Student: The target is the immunity protein Imm1 from Actinomycetes, or possibly one domain of it: MTATRALTADGTVHDSPDAEQLYDLLSELNLTFPFLVVERADGRDPEQHYIQVHLAEDGSCLVEHRDGGPDQHFRAVVGPPYAMKGHDEVAALVTSWARDDGEWRQRGQWQRVRV

The starting design is a 94-residue minibinder: QTEQEAIEEALEALMRVRPPGAEREQREVAGRQYEEVATSPFAPLLSRLIREIFRAMRRGEMTAEALAEELRDVFADAGVEMPEELREKVEALQ

Predicted structure:
């Protein structure tokens, strides 16, 4: 079990949320509280090991992850979070990342981005 | 338009609601700056409402009639006027 820490846009912290908790946190996204960040908390540098979900004003869901450094920053667009299929896809992706099981790498159409 | 499509359109409109009368506060989370409506009691209620809608949808228990009734009740109880875009989607649930 890989320890994580989830941070919501309202500033609340959740230690090592499980799949159901992550699903609920993602269900709460709206334009007032538009993001969720999940960081590694297992000894890795949380600034260089995180995933972020961001609801954009156009309704798209932007997912970004950092895999060890600013040169290893990746972005994908995932289907709209207000649709059940899109929400399920985002929840599965974030849960896979939190578990560190490797499946997230195939769940997103990752584009490497400069940040 | 299917019932599920109408529900999802109303949910999209709900996610775009900005709580009225809220004060905006600059905050930083994970190195990001954002504005928050921290002093509005409707802001956390909105987030909880969206979560409960998703839970009901996942259980197969959300209907257009139930959603329309719930949204009207929540906004009326809070004394918050429903924005026109959301009102239109709620009317379409009927």

How does it sit on the target?

Tutor: These structures are models, and each verdict on binding is a prediction from the modeled interface, not a measurement. The binder's first helix lies against target N30, L31 and Y82, while its strands reach target L7, T32 and F35. Its second helix runs from target F33 past S27 to M84, with binder R51, R55 and R58 forming salt bridges to target E28, D24 and E20, respectively.

Each variant is compared with the template, the best design so far, and its mutations carry forward only if it improves on that design.

Student: What happens with E12A/A43L?

Tutor: Binder E12, in the first helix, rests against target Y82, and A43, in the second, against target F33. The pair is computed to be strongly unfavorable. Both new side chains keep those partners, but binder R16 loses its hydrogen bond to the target E57 backbone. Leucine may be too bulky here, though the alanine could also be responsible.

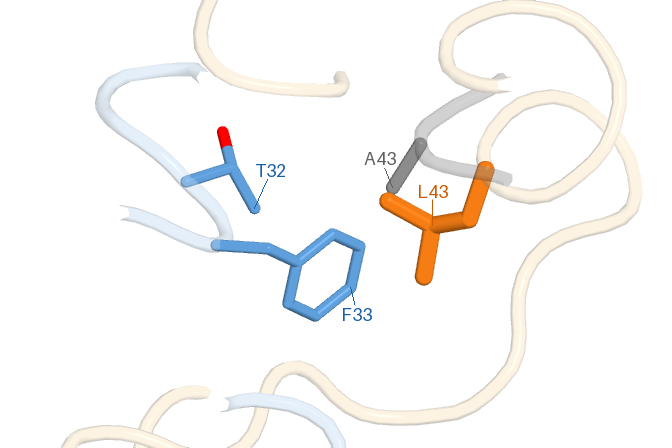
A43L beside target T32 and F33, with the old side chain gray, the new one orange and target residues blue. Throughout, dashed lines are the polar contacts of just the one model drawn; a bond that most other predictions lack is treated as absent in the text.

Student: What about E12F/M15Q, both in the first helix?

Tutor: E12 touches target Y82, while M15 contacts target N30 and Y82 and shares a backbone hydrogen bond with L31. This variant outperforms in silico and becomes the template. F12 lies against target D58 and G59, and Q15 touches N30 and L55 while keeping the backbone bond. Binder L11 leaves target Y82, and binder R18 loses a salt bridge to target E57. The ring may cover the target loop better than glutamate does, but neither mutation can be credited alone.

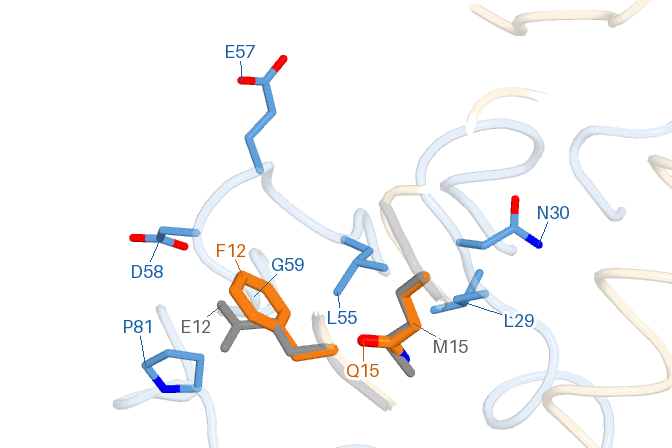
E12F and M15Q with target L29, N30, L55, E57, D58, G59 and P81.

Student: How does R16L/E35Y fare?

Tutor: R16, in the first helix, leans on target L31 and hydrogen-bonds to the E57 backbone. Binder E35, in the second strand, only grazes target A9, T32 and F35. Predicted affinity is lower. L16 keeps L31 without the hydrogen bond, and Y35 meets target F35, while binder F12 and Q15 lose contact with target D58 and N30. The first helix seems to settle differently, and either mutation could be the cause.

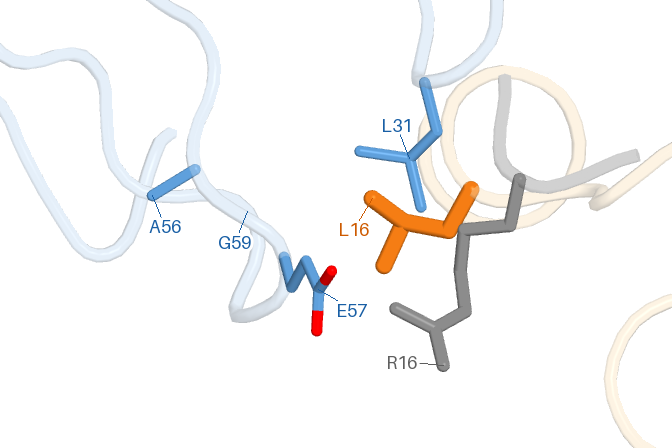
R16L near target L31, A56, E57 and G59.

Student: And R16K alone?

Tutor: It replaces the same arginine, with its ties to target L31 and E57, and is predicted to be tolerated, leaving the template unchanged. Lysine still touches L31 but makes no bond to E57. That bond therefore looks dispensable, at least when the side chain stays long and positive.

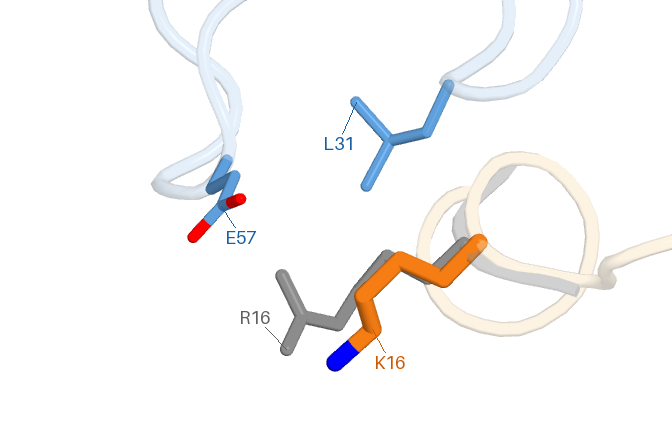
R16K next to target L31 and E57.

Student: What does I50Q do?

Tutor: Binder I50, in the second helix, sits against target N30. The mutation is computed to be favorable and joins the template. Glutamine keeps that contact and hydrogen-bonds to N30 and to the backbone of target S27, E28 and L29. Binder Q15 and S47 also gain bonds to the target backbone, at L29 and E28. An amide can both donate and accept hydrogen bonds, so it probably satisfies polar groups that isoleucine only covers.

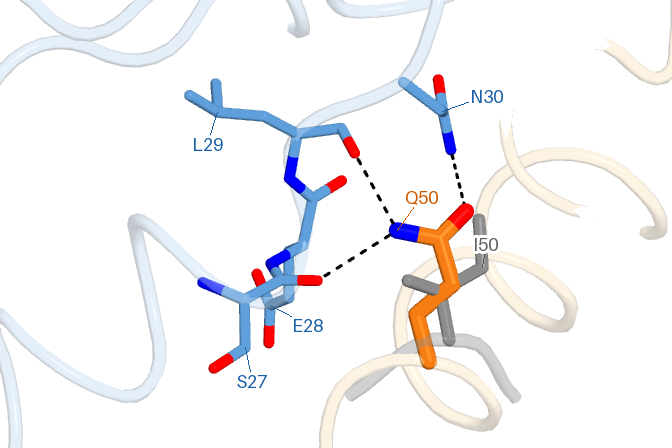
I50Q with target S27, E28, L29 and N30.

Student: How about F54I, one turn along that helix?

Tutor: F54 nestles against target S27, M84 and H87. Predicted affinity is about the same, so phenylalanine stays. Isoleucine keeps S27 and M84 and trades H87 for Y23, while binder Q50 loses its bond to the target E28 backbone. This patch apparently accepts a hydrophobic side chain with or without a ring.

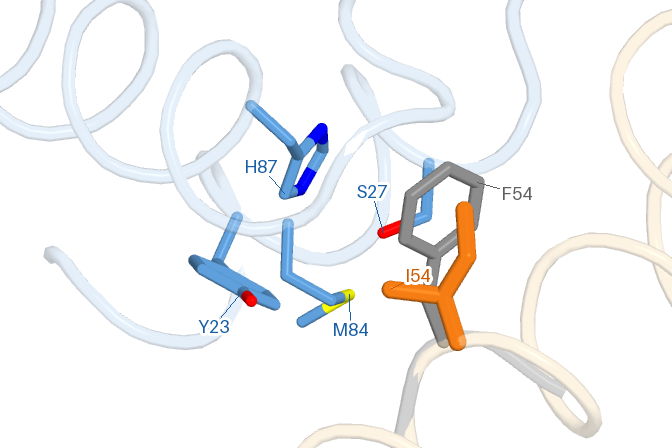
F54I among target Y23, S27, M84 and H87.

Student: What comes of S47A?

Tutor: S47, also in the second helix, touches target E28 and hydrogen-bonds to its backbone and to N30. The mutation is predicted to be tolerated, without being adopted. Alanine keeps only the contact with E28, and binder Y34 picks up a hydrogen bond to target Q52. The serine's bonds may be worth little more than those it would make with water.

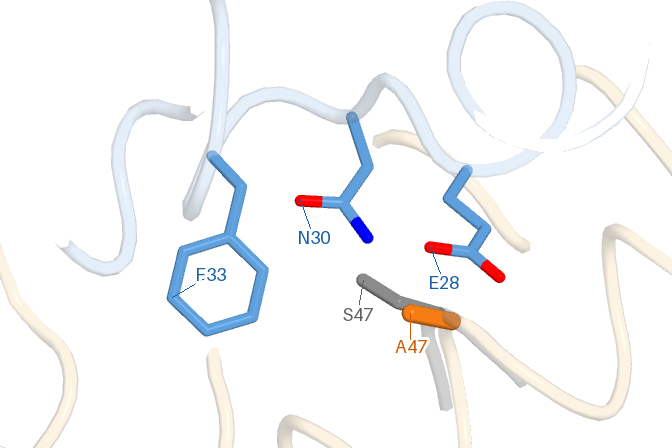
S47A near target E28, N30 and F33.

Student: What happens with E8W/Q15Y in the first helix?

Tutor: E8 touches target Y82 and A83 and hydrogen-bonds to the M84 backbone. Q15 contacts target N30 and L55 and bonds to the backbone of L29 and L31. The variant underperforms badly in silico. W8 keeps only Y82, Y15 touches N30 and L31, and those hydrogen bonds are gone. Binder P19 and V37 also come away from target T32. The bulky rings plausibly shift the binder, though their separate effects are unknown.

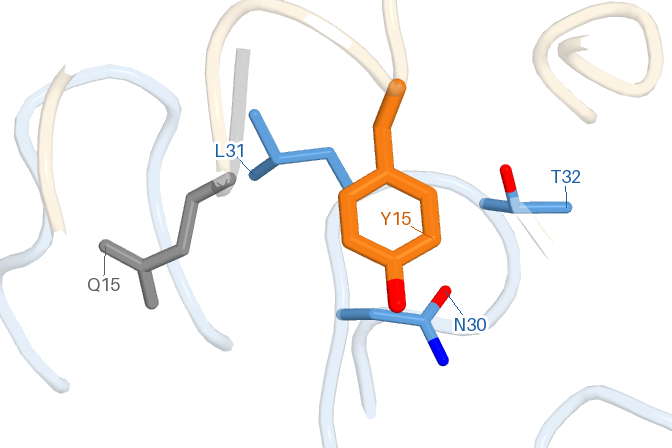
Q15Y with target N30, L31 and T32, the old binder laid onto the new pose.

Student: And E36L/S47A?

Tutor: E36, in the second strand, just brushes target A9 and D10, and S47 has its bonds to target E28 and N30. The pair is computed to be neutral and is not kept. L36 reaches target D10, and A47 rests on E28. Since S47A alone is also neutral, the leucine seems to add little in this setting.

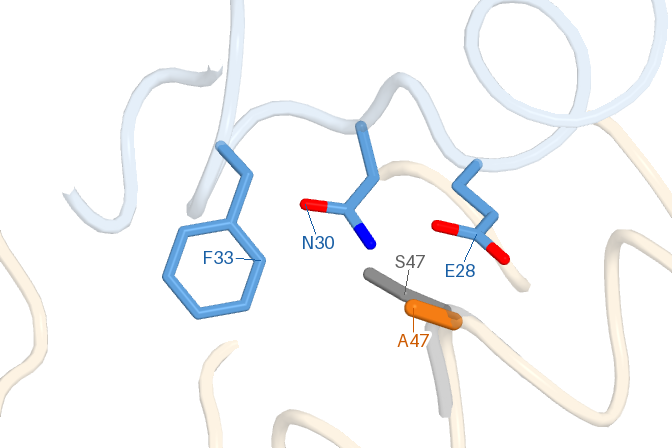
S47A, from the E36L/S47A variant, with target E28, N30 and F33.

Student: What about E36L/P44D?

Tutor: E36 again has only a light hold on target A9 and D10, and P44, in the second helix, skims target F33. This combination is predicted to be advantageous, and both mutations enter the template. L36 lies against target A9 and G11, while D44 has no lasting partner on the target. Binder V17 and R18 gain hydrogen bonds involving target T32 and L31, and binder S47 loses its bonds.

Leucine may suit those small target residues, and it removes a negative charge near D10. Yet it brings no gain alongside S47A, so D44 may help indirectly. The contacts don't settle it.

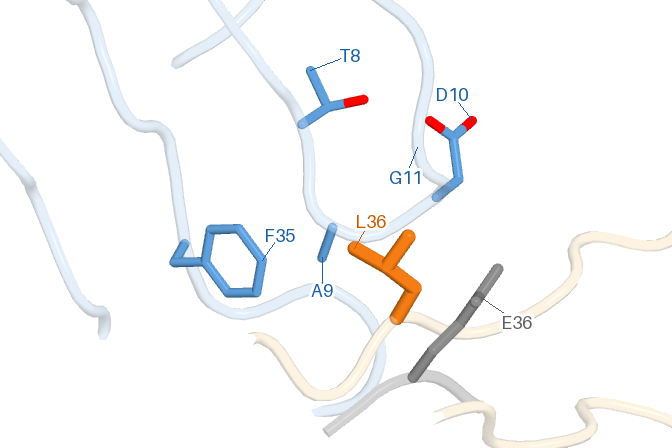
E36L with target T8, A9, D10, G11 and F35.

Student: How does R58W do?

Tutor: R58, in the second helix, forms a salt bridge with target E20 and leans on Y23. The mutation is computed to be unfavorable. Tryptophan touches target Y23 and M84 but cannot pair with E20, so the added hydrophobic contact probably fails to repay the lost charge interaction.

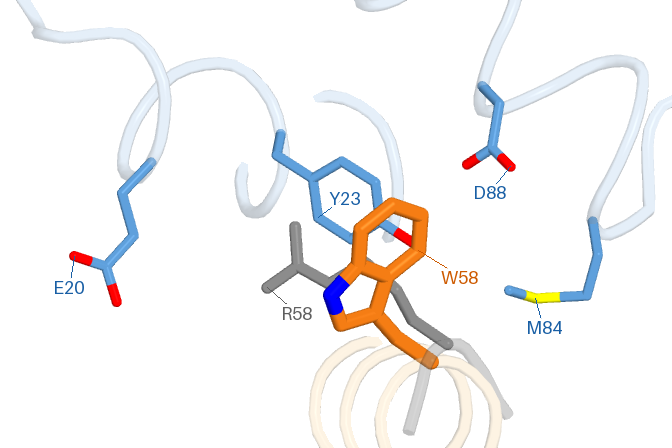
R58W with target E20, Y23, M84 and D88.

Student: And Y34I/R58Y?

Tutor: Binder Y34, in the second strand, spreads across target L7, F35 and V37, while R58 holds target E20 and Y23. Predicted affinity is lower. I34 keeps only F35, and Y58 touches only M84, although binder R32 gains contact with target V37. Losing the salt bridge again is a likely cost, and the smaller side chain at 34 may add to it.

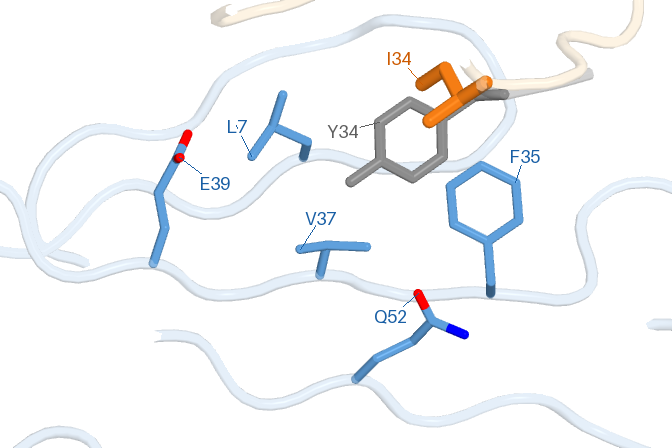
Y34I with target L7, F35, V37, E39 and Q52.

Student: What does F12L/V37F give?

Tutor: F12 covers target D58, G59 and Y82. Binder V37, in the second strand, touches target T32 and F33 and shares a backbone hydrogen bond with A9. The variant performs about equally in silico, so the template stands. L12 merely grazes target P81, and F37 meets target L31 and loses the A9 bond. Binder V29 and L36 find new contacts, which may offset the losses.

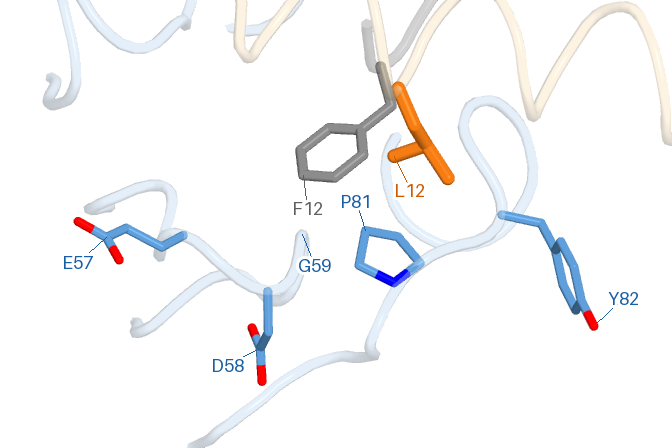
F12L near target E57, D58, G59, P81 and Y82.

Student: How about R18K/Q50N?

Tutor: R18, in the loop after the first helix, touches target L31 and bonds to its backbone. Q50 has its hydrogen-bond network with target S27 through N30. The pair is predicted to be damaging. K18 only brushes target T32, and N50 keeps just the bond to the L29 backbone, although binder S47 regains its bonds. Asparagine is one carbon shorter and probably cannot span the site, but lysine may share the blame.

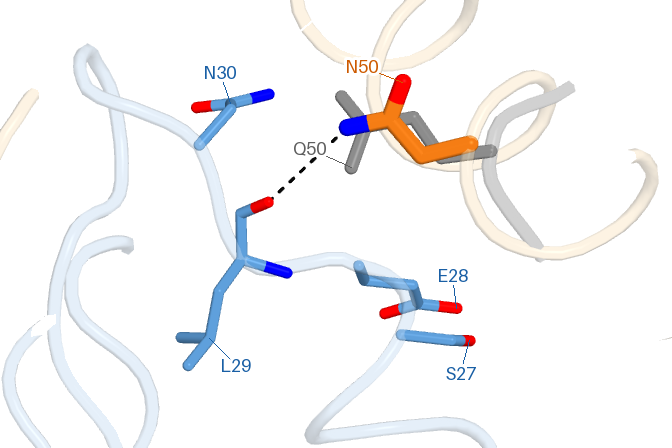
Q50N with target S27, E28, L29 and N30.

Student: What does S47A do on the present template?

Tutor: Here S47 simply rests on target E28. Predicted affinity is essentially unchanged, and serine stays. Alanine makes the same contact, while binder F12 leaves target Y82 and binder R18 leaves target L31. Neither the hydroxyl nor those contacts appear essential.

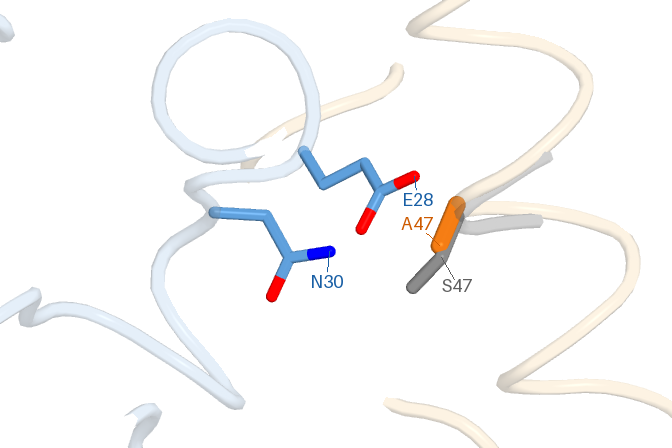
S47A beside target E28 and N30.

Student: And R51Y?

Tutor: R51, in the second helix, lies against target D24 and E28 and forms a salt bridge with E28. The mutation is predicted to be severely damaging. The variant cannot be placed reliably on the target, so its contacts are unknown. A bulky neutral ring is probably a poor substitute for a flexible positive side chain between acidic residues.

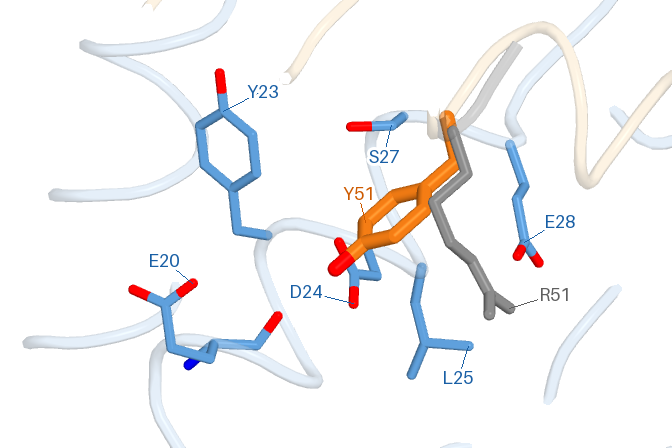
R51Y with target E20, Y23, D24, L25, S27 and E28, the variant laid onto the earlier design's pose.

Student: What happens with T39S/S47A?

Tutor: T39, in the loop after the second strand, touches target F33, and S47 touches target E28. The pair is predicted to be tolerated but does not replace the template. Both smaller side chains keep their partners, suggesting that threonine's methyl group, like the hydroxyl at 47, adds little.

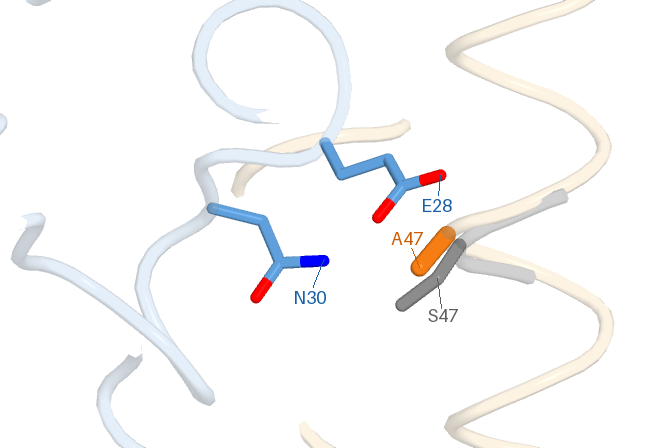
S47A, from the T39S/S47A variant, with target E28 and N30.

Student: What about V29Y/V37L?

Tutor: V29, in the first strand, touches target L7, and binder V37 holds target T32, F33 and the A9 backbone. The variant underperforms in silico. Y29 keeps L7 and adds a hydrogen bond to target E39. L37 keeps T32 and F33 but loses the A9 bond, and binder E8 and R18 come off target Y82 and L31. The A9 bond also disappears in F12L/V37F with no net penalty, so the contacts offer no clear explanation.

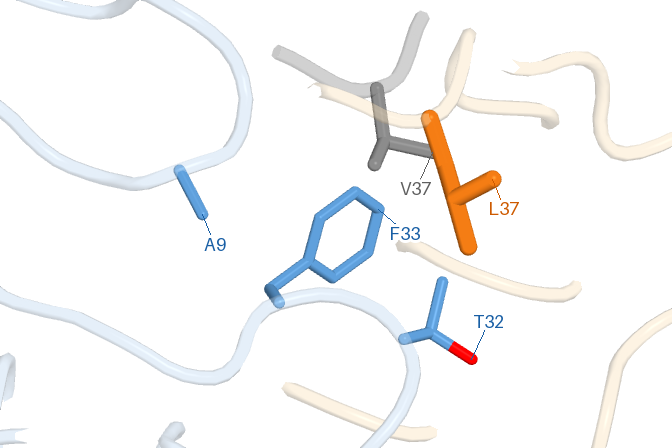
V37L with target A9, T32 and F33.

Student: Which design comes out best overall?

Tutor: The one carrying E12F/M15Q/E36L/P44D/I50Q. It has a confidently modeled interface and far higher predicted affinity than the start. Its sequence is: QTEQEAIEEALFALQRVRPPGAEREQREVAGRQYELVATSPFADLLSRLQREIFRAMRRGEMTAEALAEELRDVFADAGVEMPEELREKVEALQ

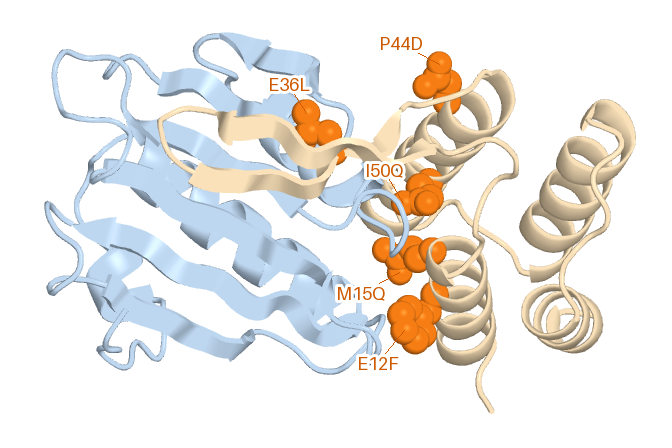
The whole final complex, with the target pale blue, the binder pale orange and side chains that differ from the start as orange spheres.

Student: So what does this target want from a binder?

Tutor: Along the second helix, the predictions favor glutamine at 50, whose amide reaches target S27 through N30, and arginines at 51 and 58, facing target E28 and E20. R55 pairs with target D24, though it is never varied. Position 54 takes a hydrophobic side chain, aromatic or branched, against target M84, and small residues suffice at 39 and 47.

On the first helix, they favor F12 together with Q15, and accept arginine or lysine at 16. On the second strand, they favor L36 over target A9 and G11 when combined with D44, and the best design retains Y34 across the target's hydrophobic strand residues.

They argue most directly against aromatic replacements for the arginines at 51 and 58. Large rings at 8 and 15, leucine at 43 and a shorter amide at 50 also look risky, although that evidence comes only from paired mutations.